Interviewer: The starting design is a 92-residue minibinder against H/ACA ribonucleoprotein complex subunit 2 from Panarthropoda.

Target: MVEEESKAEEMEVDGGGEGKVSYEDRLLYVTPIAKPMASKKLTKKIYKLIKKAKKQKGFLRAGLKDVSTRIRKGDRGIVILAGDAQPIDCMCHLPCVCEELNIPYCYTPSRQDLGFAMGTLRKVMMMQVLPNADYQDLYDKVAEEIAALPVPQ

Starting binder: SSIEYWEELGELMSDFVKYLEKNRGSDSEEYRKEVRRYRREFKRLIREMKRNIKNKKLLRRFIYDFFEWVLAKFPGSEKLEEMYEELKKVLN

Here is the predicted structure of the unmutated complex.
């Protein structure tokens, strides 16, 4: 699986060659308030994490209602937001909730690419990934890299 | 809980932006009255949050980021600029 991802890297420079737009082109549509934004390299790791979490029933939630409910129940897993979602669509308060509860969160550039990472053509505006032994090392690396992102002022 | 305050603020922001999009370019008396109504609601909620949340710096940053986005999205409105200036005073 890792080798196939590496082999396809040329075709998937920014999330796959077929029907995908480069990371740099995606950034043109990102809102100014989508901070902190994951780097190109971290974004690829996040998509890999999402794909692994998708295989584990109950460890990936998508959508504001489901993510908010999970947070209220005490889950503190990584939250990923799409940076090209408008504030109205994404309920721009979620970063504030994450900061108050010390939930690692960041933006990636594209709702469509988040959808692709979880295996859907539907646009996905946000999701939460819970830690699991099957991908714990990747989860911990992503959380550490998110914590190192510049804090918005 | 502070989660409920953040959600209430997010809902107010969403309602406000929907109103501004529906009335883009308006300078009618009703538009001015509605903007003043939203200003009062934002002031009330911000004052309540200042008393009840611990992270007041986060509240200021969130409001600043939102209104900077609003002013960029709906340029040329003196009423929105006045609203932002008044909300800055309440945040301090």
């Amino acid at each position: 699986m890792v080798e196939e991802e590496s082999k396809a890297e040329e075709m998937e420079v920014d999330g796959g060659g077929e029907g995908k737009v480069s990371y740099e082109d995606r950034l043109l549509y990102v809102t100014p308030i989508a901070k902190p934004m994951a780097s190109k390299k971290l974004t690829k790791k996040i998509y890999k994490l999402i794909k692994k979490a998708k295989k584990q029933k109950g460890f990936l939630r998508a959508g504001l209602k489901d993510v908010s409910t999970r947070i209220r129940k005490g889950d503190r897993g990584i939250v990923i937001l799409a940076g090209d979602a408008q504030p109205i669509d994404c309920m721009c308060h979620l970063p504030c909730v994450c900061e108050e509860l010390n939930i690692p969160y960041c933006y990636t550039p594209s709702r469509q690419d988040l959808g692709f990472a979880m295996g859907t053509l539907r646009k996905v505006m946000m999701m939460q990934v819970l830690p699991n032994a099957d991908y714990q090392d990747l989860y911990d690396k992503v959380a550490e890299e998110i914590a190192a992102l510049p804090v918005p002022q | 809980s502070s989660i409920e305050y953040w959600e209430e603020l997010g809902e107010l922001m969403s309602d406000f932006v929907k109103y501004l999009e529906k009335n883009r370019g308006s300078d009618s008396e009703e538009y001015r009255k509605e903007v003043r109504r939203y200003r009062r609601e934002f002031k009330r909620l911000i004052r309540e949050m200042k008393r009840n949340i611990k992270n007041k710096k986060l509240l200021r940053r969130f409001i600043y980021d939102f209104f900077e986005w609003v002013l960029a999205k709906f340029p040329g409105s003196e009423k929105l600029e006045e609203m932002y200036e008044e909300l800055k005073k309440v945040l301090n």

How does it sit?

Designer: Every structure and outcome here is computed from models of the two proteins together, and none is measured. On binder helix 1, Ser2 and Trp6 hydrogen-bond to target Glu100, Trp6 also covers target Cys96 and Val97, Glu7 forms a salt bridge with target Arg72, and Val17 meets target Ile88.

On binder helix 3, Leu58 lies against target Cys96 and Glu99, Phe62 against target Cys92, His93 and Cys96, and Trp69 against target Pro87. Binder Arg61 pairs with target Glu99 and reaches the target's tail, Pro152 and Gln153.

Interviewer: What comes of changing the binder's glutamate 7 to lysine, leucine 58 to tyrosine and phenylalanine 62 to valine?

Designer: A large predicted loss, with no reliable placement of the binder. Lysine could repel target Arg72, glutamate's former partner, but the substitutions cannot be judged separately.

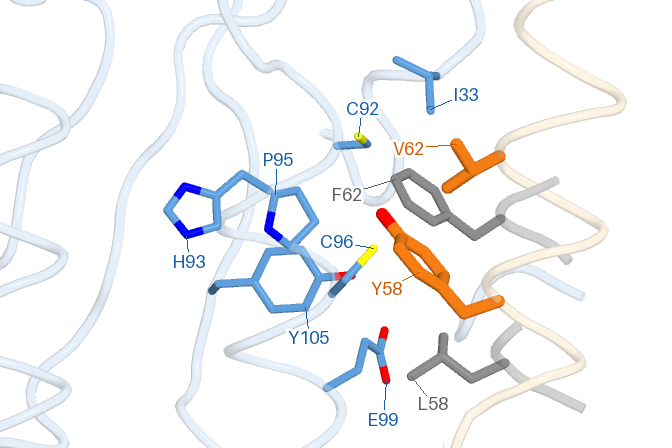
Leucine 58 to tyrosine and phenylalanine 62 to valine near target Cys96, with old side chains gray, new ones orange and target residues blue. In every panel, a dashed line is a polar contact in that particular model; the discussion ignores those that don't recur across predictions.

Interviewer: And serine 2 to threonine, tryptophan 6 to asparagine and isoleucine 53 to arginine?

Designer: The predicted loss is large, and the docking uncertain. Asparagine probably cannot replace tryptophan's broad cover of target Cys96, Val97 and Glu100, though the other substitutions, both near that glutamate, may contribute.

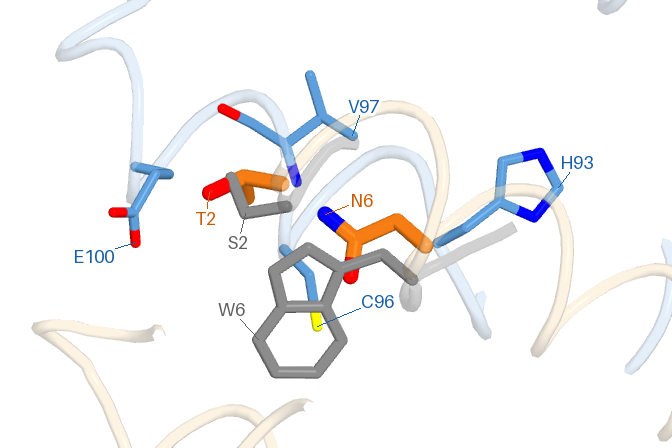
Tryptophan 6 to asparagine and serine 2 to threonine near target Cys96, Val97 and Glu100.

Interviewer: Serine 2 to phenylalanine alone?

Designer: Essentially no predicted change. The hydrogen bond to target Glu100 gives way to packing against Glu100 and Leu101, apparently an even trade. The starting design remains the incumbent, the best so far.

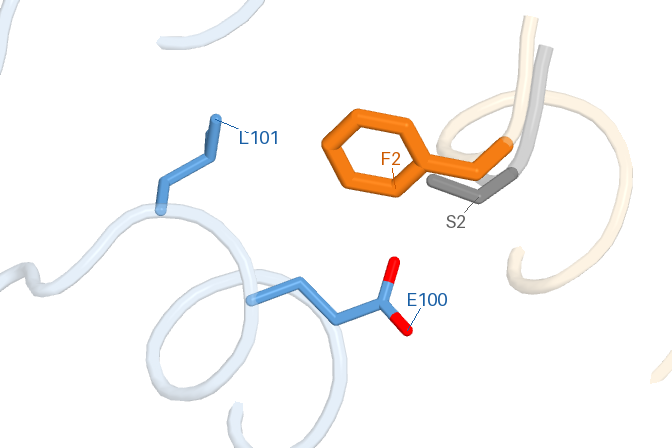
Serine 2 to phenylalanine beside target Glu100 and Leu101.

Interviewer: Serine 14 to tryptophan?

Designer: The prediction stays level, so serine remains. On helix 1, tryptophan rests against target Ile88, which serine only grazes, without evident benefit.

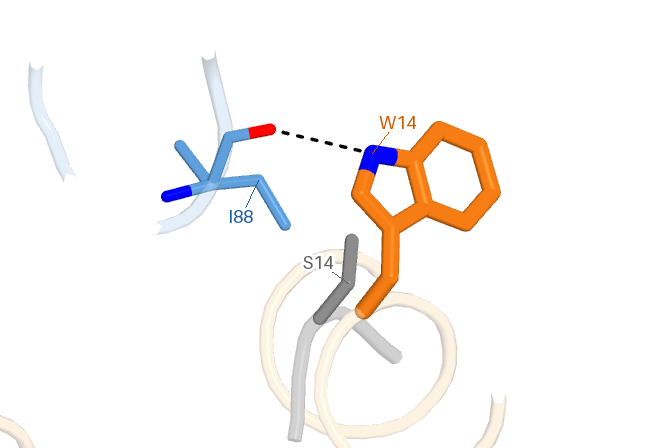
Serine 14 to tryptophan beside target Ile88.

Interviewer: What about serine 14 to methionine, glutamate 21 to tyrosine and phenylalanine 62 to methionine?

Designer: This candidate suffers a large predicted loss and has no dependable pose. Removing the ring from target Cys92, His93 and Cys96 may matter, but nothing isolates it.

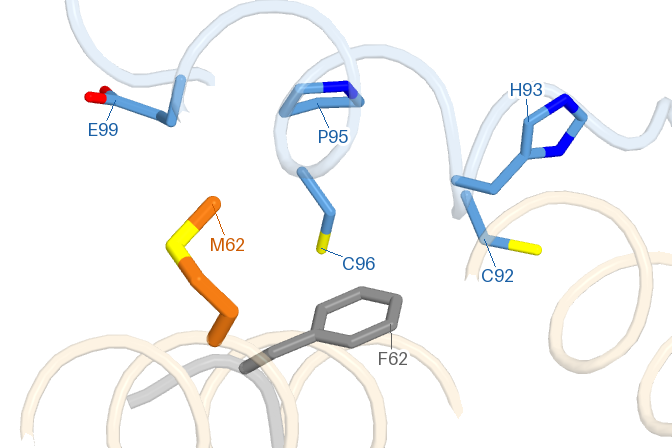
Phenylalanine 62 to methionine near target Cys92, His93 and Cys96.

Interviewer: Leucine 58 to histidine, phenylalanine 62 to valine and aspartate 65 to leucine?

Designer: Again a large predicted loss, with new contacts too uncertain to read. Two helix 3 side chains that cover target Cys96 change together, plausibly undermining that patch. Binder Asp65 has no consistent partner to lose.

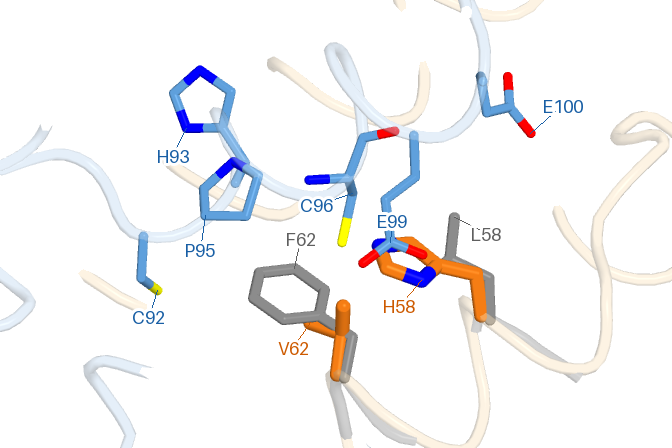
Leucine 58 to histidine and phenylalanine 62 to valine, overlaid on the earlier pose near target His93, Cys96 and Glu99.

Interviewer: Phenylalanine 62 to arginine?

Designer: That brings a predicted gain and becomes the incumbent. Arginine keeps the ring's contact with target Cys96, adds Met91, and hydrogen-bonds to the target backbone at Met91 and Cys92. Its long stem can pack while its tip donates bonds to carbonyl oxygens, which likely explains the advantage.

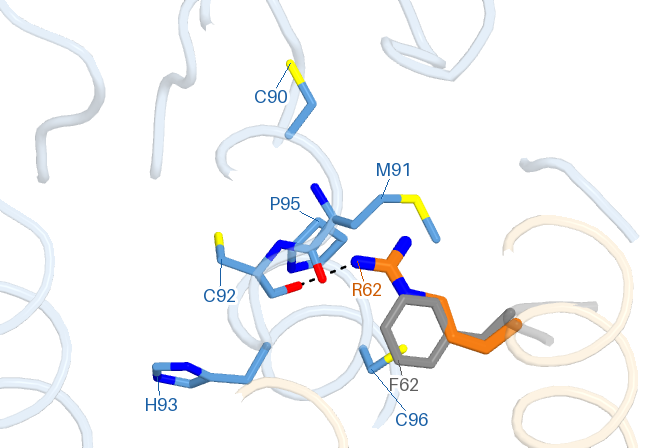
Phenylalanine 62 to arginine near target Met91, Cys92 and Cys96.

Interviewer: From there, valine 17 to isoleucine and lysine 54 to arginine?

Designer: A large predicted loss, conservative as both look. The binder shifts: position 17 leaves target Ile88, loop position 54 loses its faint touch on target Glu100, and binder Arg62 gives up its Met91 packing and Cys92 backbone bond on the target. Either substitution could be responsible.

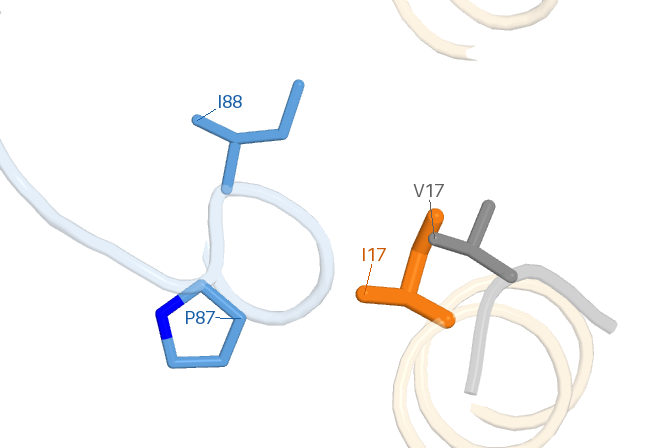
Valine 17 to isoleucine near target Pro87 and Ile88.

Interviewer: Glutamate 7 to phenylalanine with leucine 58 to glutamate?

Designer: Together they give a large predicted loss. Binder Phe7 spreads over target Ser68, Arg72, His93 and Val97, and binder Glu4 takes over the Arg72 salt bridge. However, binder Glu58 loses leucine's contact with target Glu99, and binder Arg61 loses its bridge there. Repulsion between the acids is a plausible cause.

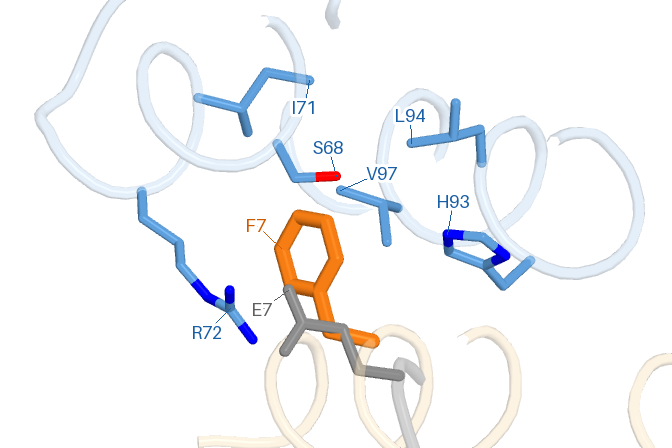
Glutamate 7 to phenylalanine near target Ser68, Arg72, His93 and Val97.

Interviewer: Leucine 58 to aspartate by itself?

Designer: That is enough for a large predicted loss, leaving no trustworthy pose. An acid replaces leucine's packing against target Cys96 and Glu99, probably a poor match for an already negative surface.

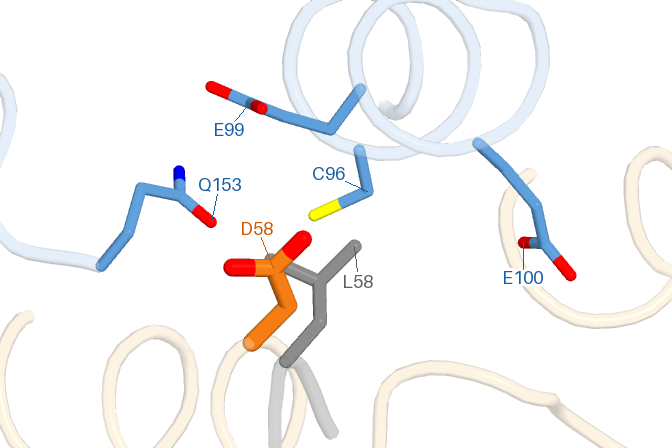
Leucine 58 to aspartate near target Cys96, Glu99 and Glu100.

Interviewer: Serine 2 to methionine, glycine 10 to tyrosine and lysine 57 to arginine?

Designer: A large predicted gain, and all three join the incumbent. Where glycine has no lasting contact, binder Tyr10 nestles among target Leu64, Ile88, Met91 and Cys92 and hydrogen-bonds to Asp89. Binder Met2 trades serine's hydrogen bond for packing against target Val97, Glu100 and Leu101, while position 57 stays unengaged. Covering more nonpolar surface likely helps, though the credit cannot be divided.

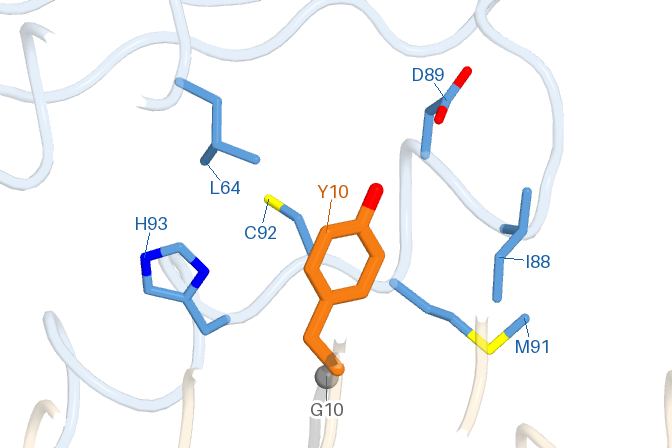
Glycine 10 to tyrosine near target Leu64, Ile88, Asp89, Met91 and Cys92.

Interviewer: Lysine 18 to arginine?

Designer: The prediction is a large loss. Neither side chain holds the target from this helix 1 position. Binder Trp6 loses its hydrogen bond to target Glu100, but the contacts do not explain why.

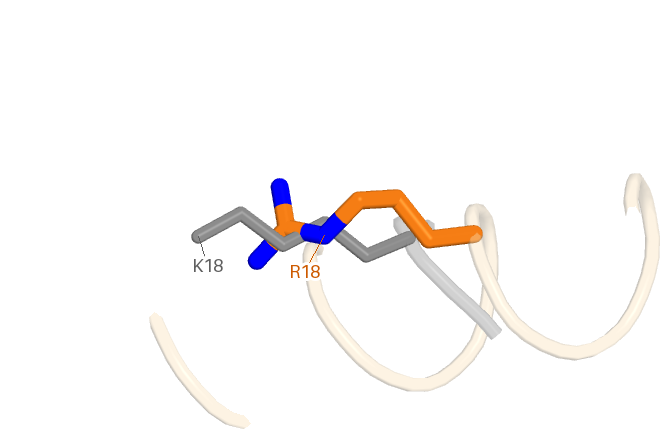
Lysine 18 to arginine, with the old binder overlaid on the new pose and no target residue close enough to draw.

Interviewer: Methionine 2 to tyrosine, arginine 62 to glutamate and tryptophan 69 to valine?

Designer: A large predicted loss, without a credible docking. Glutamate cannot donate arginine's bond to the target's Cys92 backbone, and valine lacks tryptophan's reach across target Ile33, Pro87, Ile88 and Met91. Any of the three could contribute.

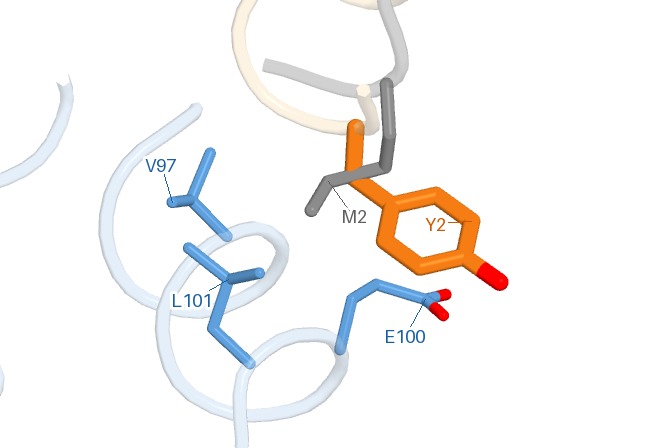
Methionine 2 to tyrosine near target Val97, Glu100 and Leu101.

Interviewer: Lysine 54 to histidine?

Designer: It produces a large predicted loss. Both residues merely brush target Glu100, yet the binder moves, its Trp6 leaving target Glu100 and its Arg62 no longer resting on target Met91. Both candidates altering this lysine shift, so the loop may help set the pose.

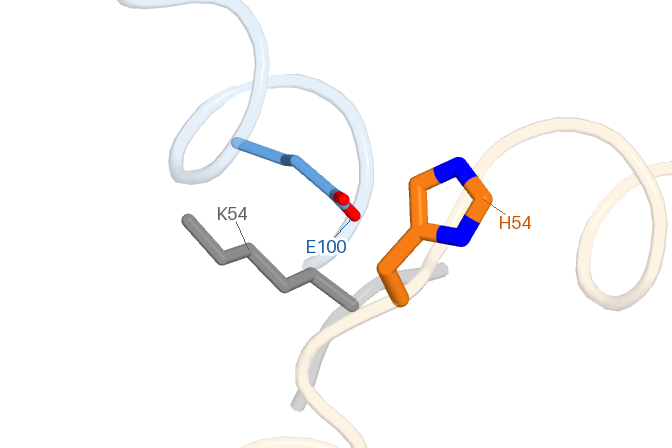
Lysine 54 to histidine near target Glu100, with the old binder overlaid on the new pose.

Interviewer: Glutamate 7 to proline and leucine 58 to glycine?

Designer: Here too the predicted loss is large. Proline abandons target Arg72 and His93, glycine scarcely reaches target Cys96, and binder Met2 and Trp6 lose some contacts. Both new residues also tend to destabilize helices, which may compound the damage.

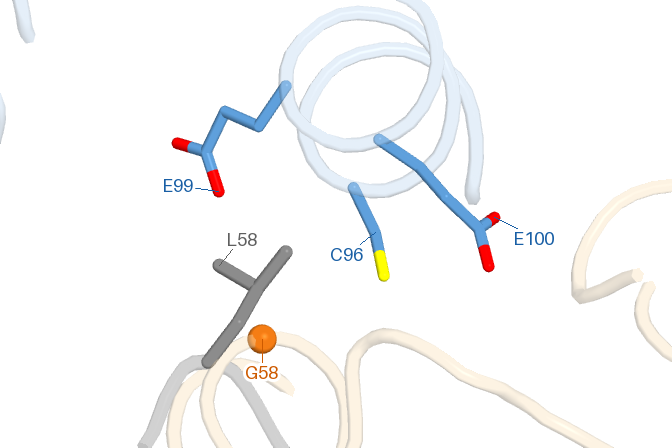
Leucine 58 to glycine near target Cys96, Glu99 and Glu100.

Interviewer: Phenylalanine 66 to isoleucine?

Designer: Predicted binding is about unchanged, and the incumbent stands. The helix 3 ring covers target Ile88 and Met91, whereas isoleucine just skims Met91. Binder Tyr10 and Trp69 also leave target Ile88, but binder Val17 returns to it, perhaps compensating.

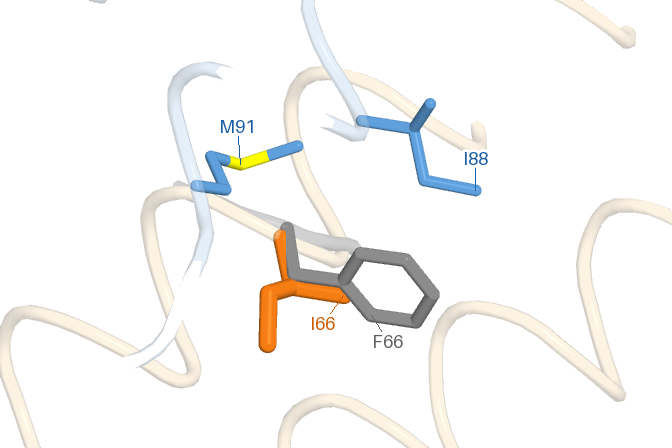
Phenylalanine 66 to isoleucine beside target Ile88 and Met91.

Interviewer: Leucine 58 to alanine with tyrosine 64 to arginine?

Designer: A predicted gain makes this the incumbent. Alanine retains little contact with target Cys96 and Glu99, but binder Arg64, unlike tyrosine, hydrogen-bonds to the backbone of target Gln153. The binder's Lys54 backbone also bonds to target Glu100, and its Val17 regains target Ile88. Being uncharged and helix-friendly, alanine may be tolerated better than acids or glycine, though its own effect is unknown.

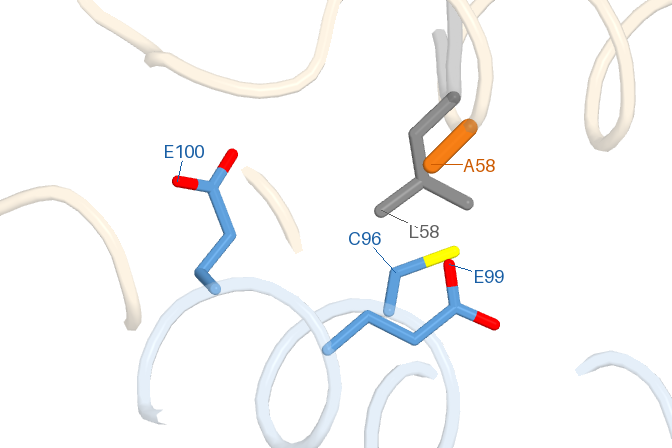
Leucine 58 to alanine near target Cys96, Glu99 and Glu100.

Interviewer: Methionine 13 to glutamate?

Designer: That gives a predicted loss. Either helix 1 side chain only grazes target Ile88 and Met91, but binder Val17 slips off Ile88. A charge may be unwelcome beside this greasy patch.

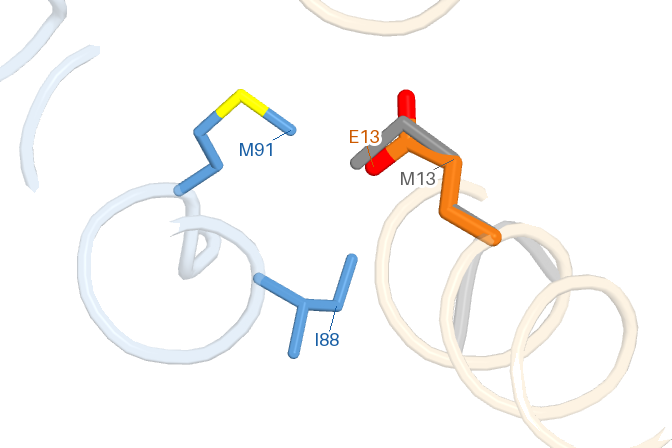
Methionine 13 to glutamate beside target Ile88 and Met91.

Interviewer: Which design is best overall?

Designer: The one combining serine 2 to methionine, glycine 10 to tyrosine, lysine 57 to arginine, leucine 58 to alanine, phenylalanine 62 to arginine and tyrosine 64 to arginine. It shows a large predicted gain over the start, with a confidently modelled interface.

Its sequence: SMIEYWEELYELMSDFVKYLEKNRGSDSEEYRKEVRRYRREFKRLIREMKRNIKNKRALRRRIRDFFEWVLAKFPGSEKLEEMYEELKKVLN

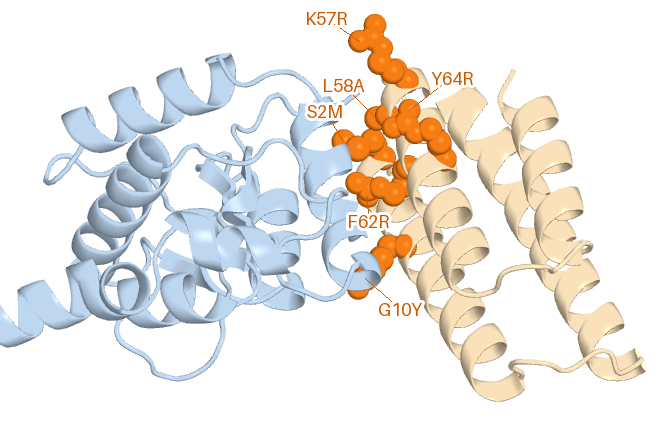
The final complex, target pale blue and binder pale orange, with side chains that differ from the start as orange spheres.

Interviewer: So what does this target want from a binder?

Designer: The predictions favor aromatic cover around target Ile88 and Met91, supplied by binder Tyr10, Phe66 and Trp69 with Val17 alongside, although position 66 tolerates isoleucine. They also favor large, mostly nonpolar side chains, binder Met2 and Trp6, along the target helix from Cys96 to Leu101.

The favored polar links join binder Glu7 to target Arg72, binder Arg61 to target Glu99, and the binder's Lys54 and Asn55 backbones to target Glu100. Arginines at binder positions 62 and 64 hold the target backbone, with Arg62 the only substitution to show a predicted gain alone.

The predictions discourage acids at binder positions 13 and 58, and probably helix breakers or much smaller residues at 6, 62 and 69. They also favor keeping binder Lys18 and Lys54, since having little contact does not make a position safe to change.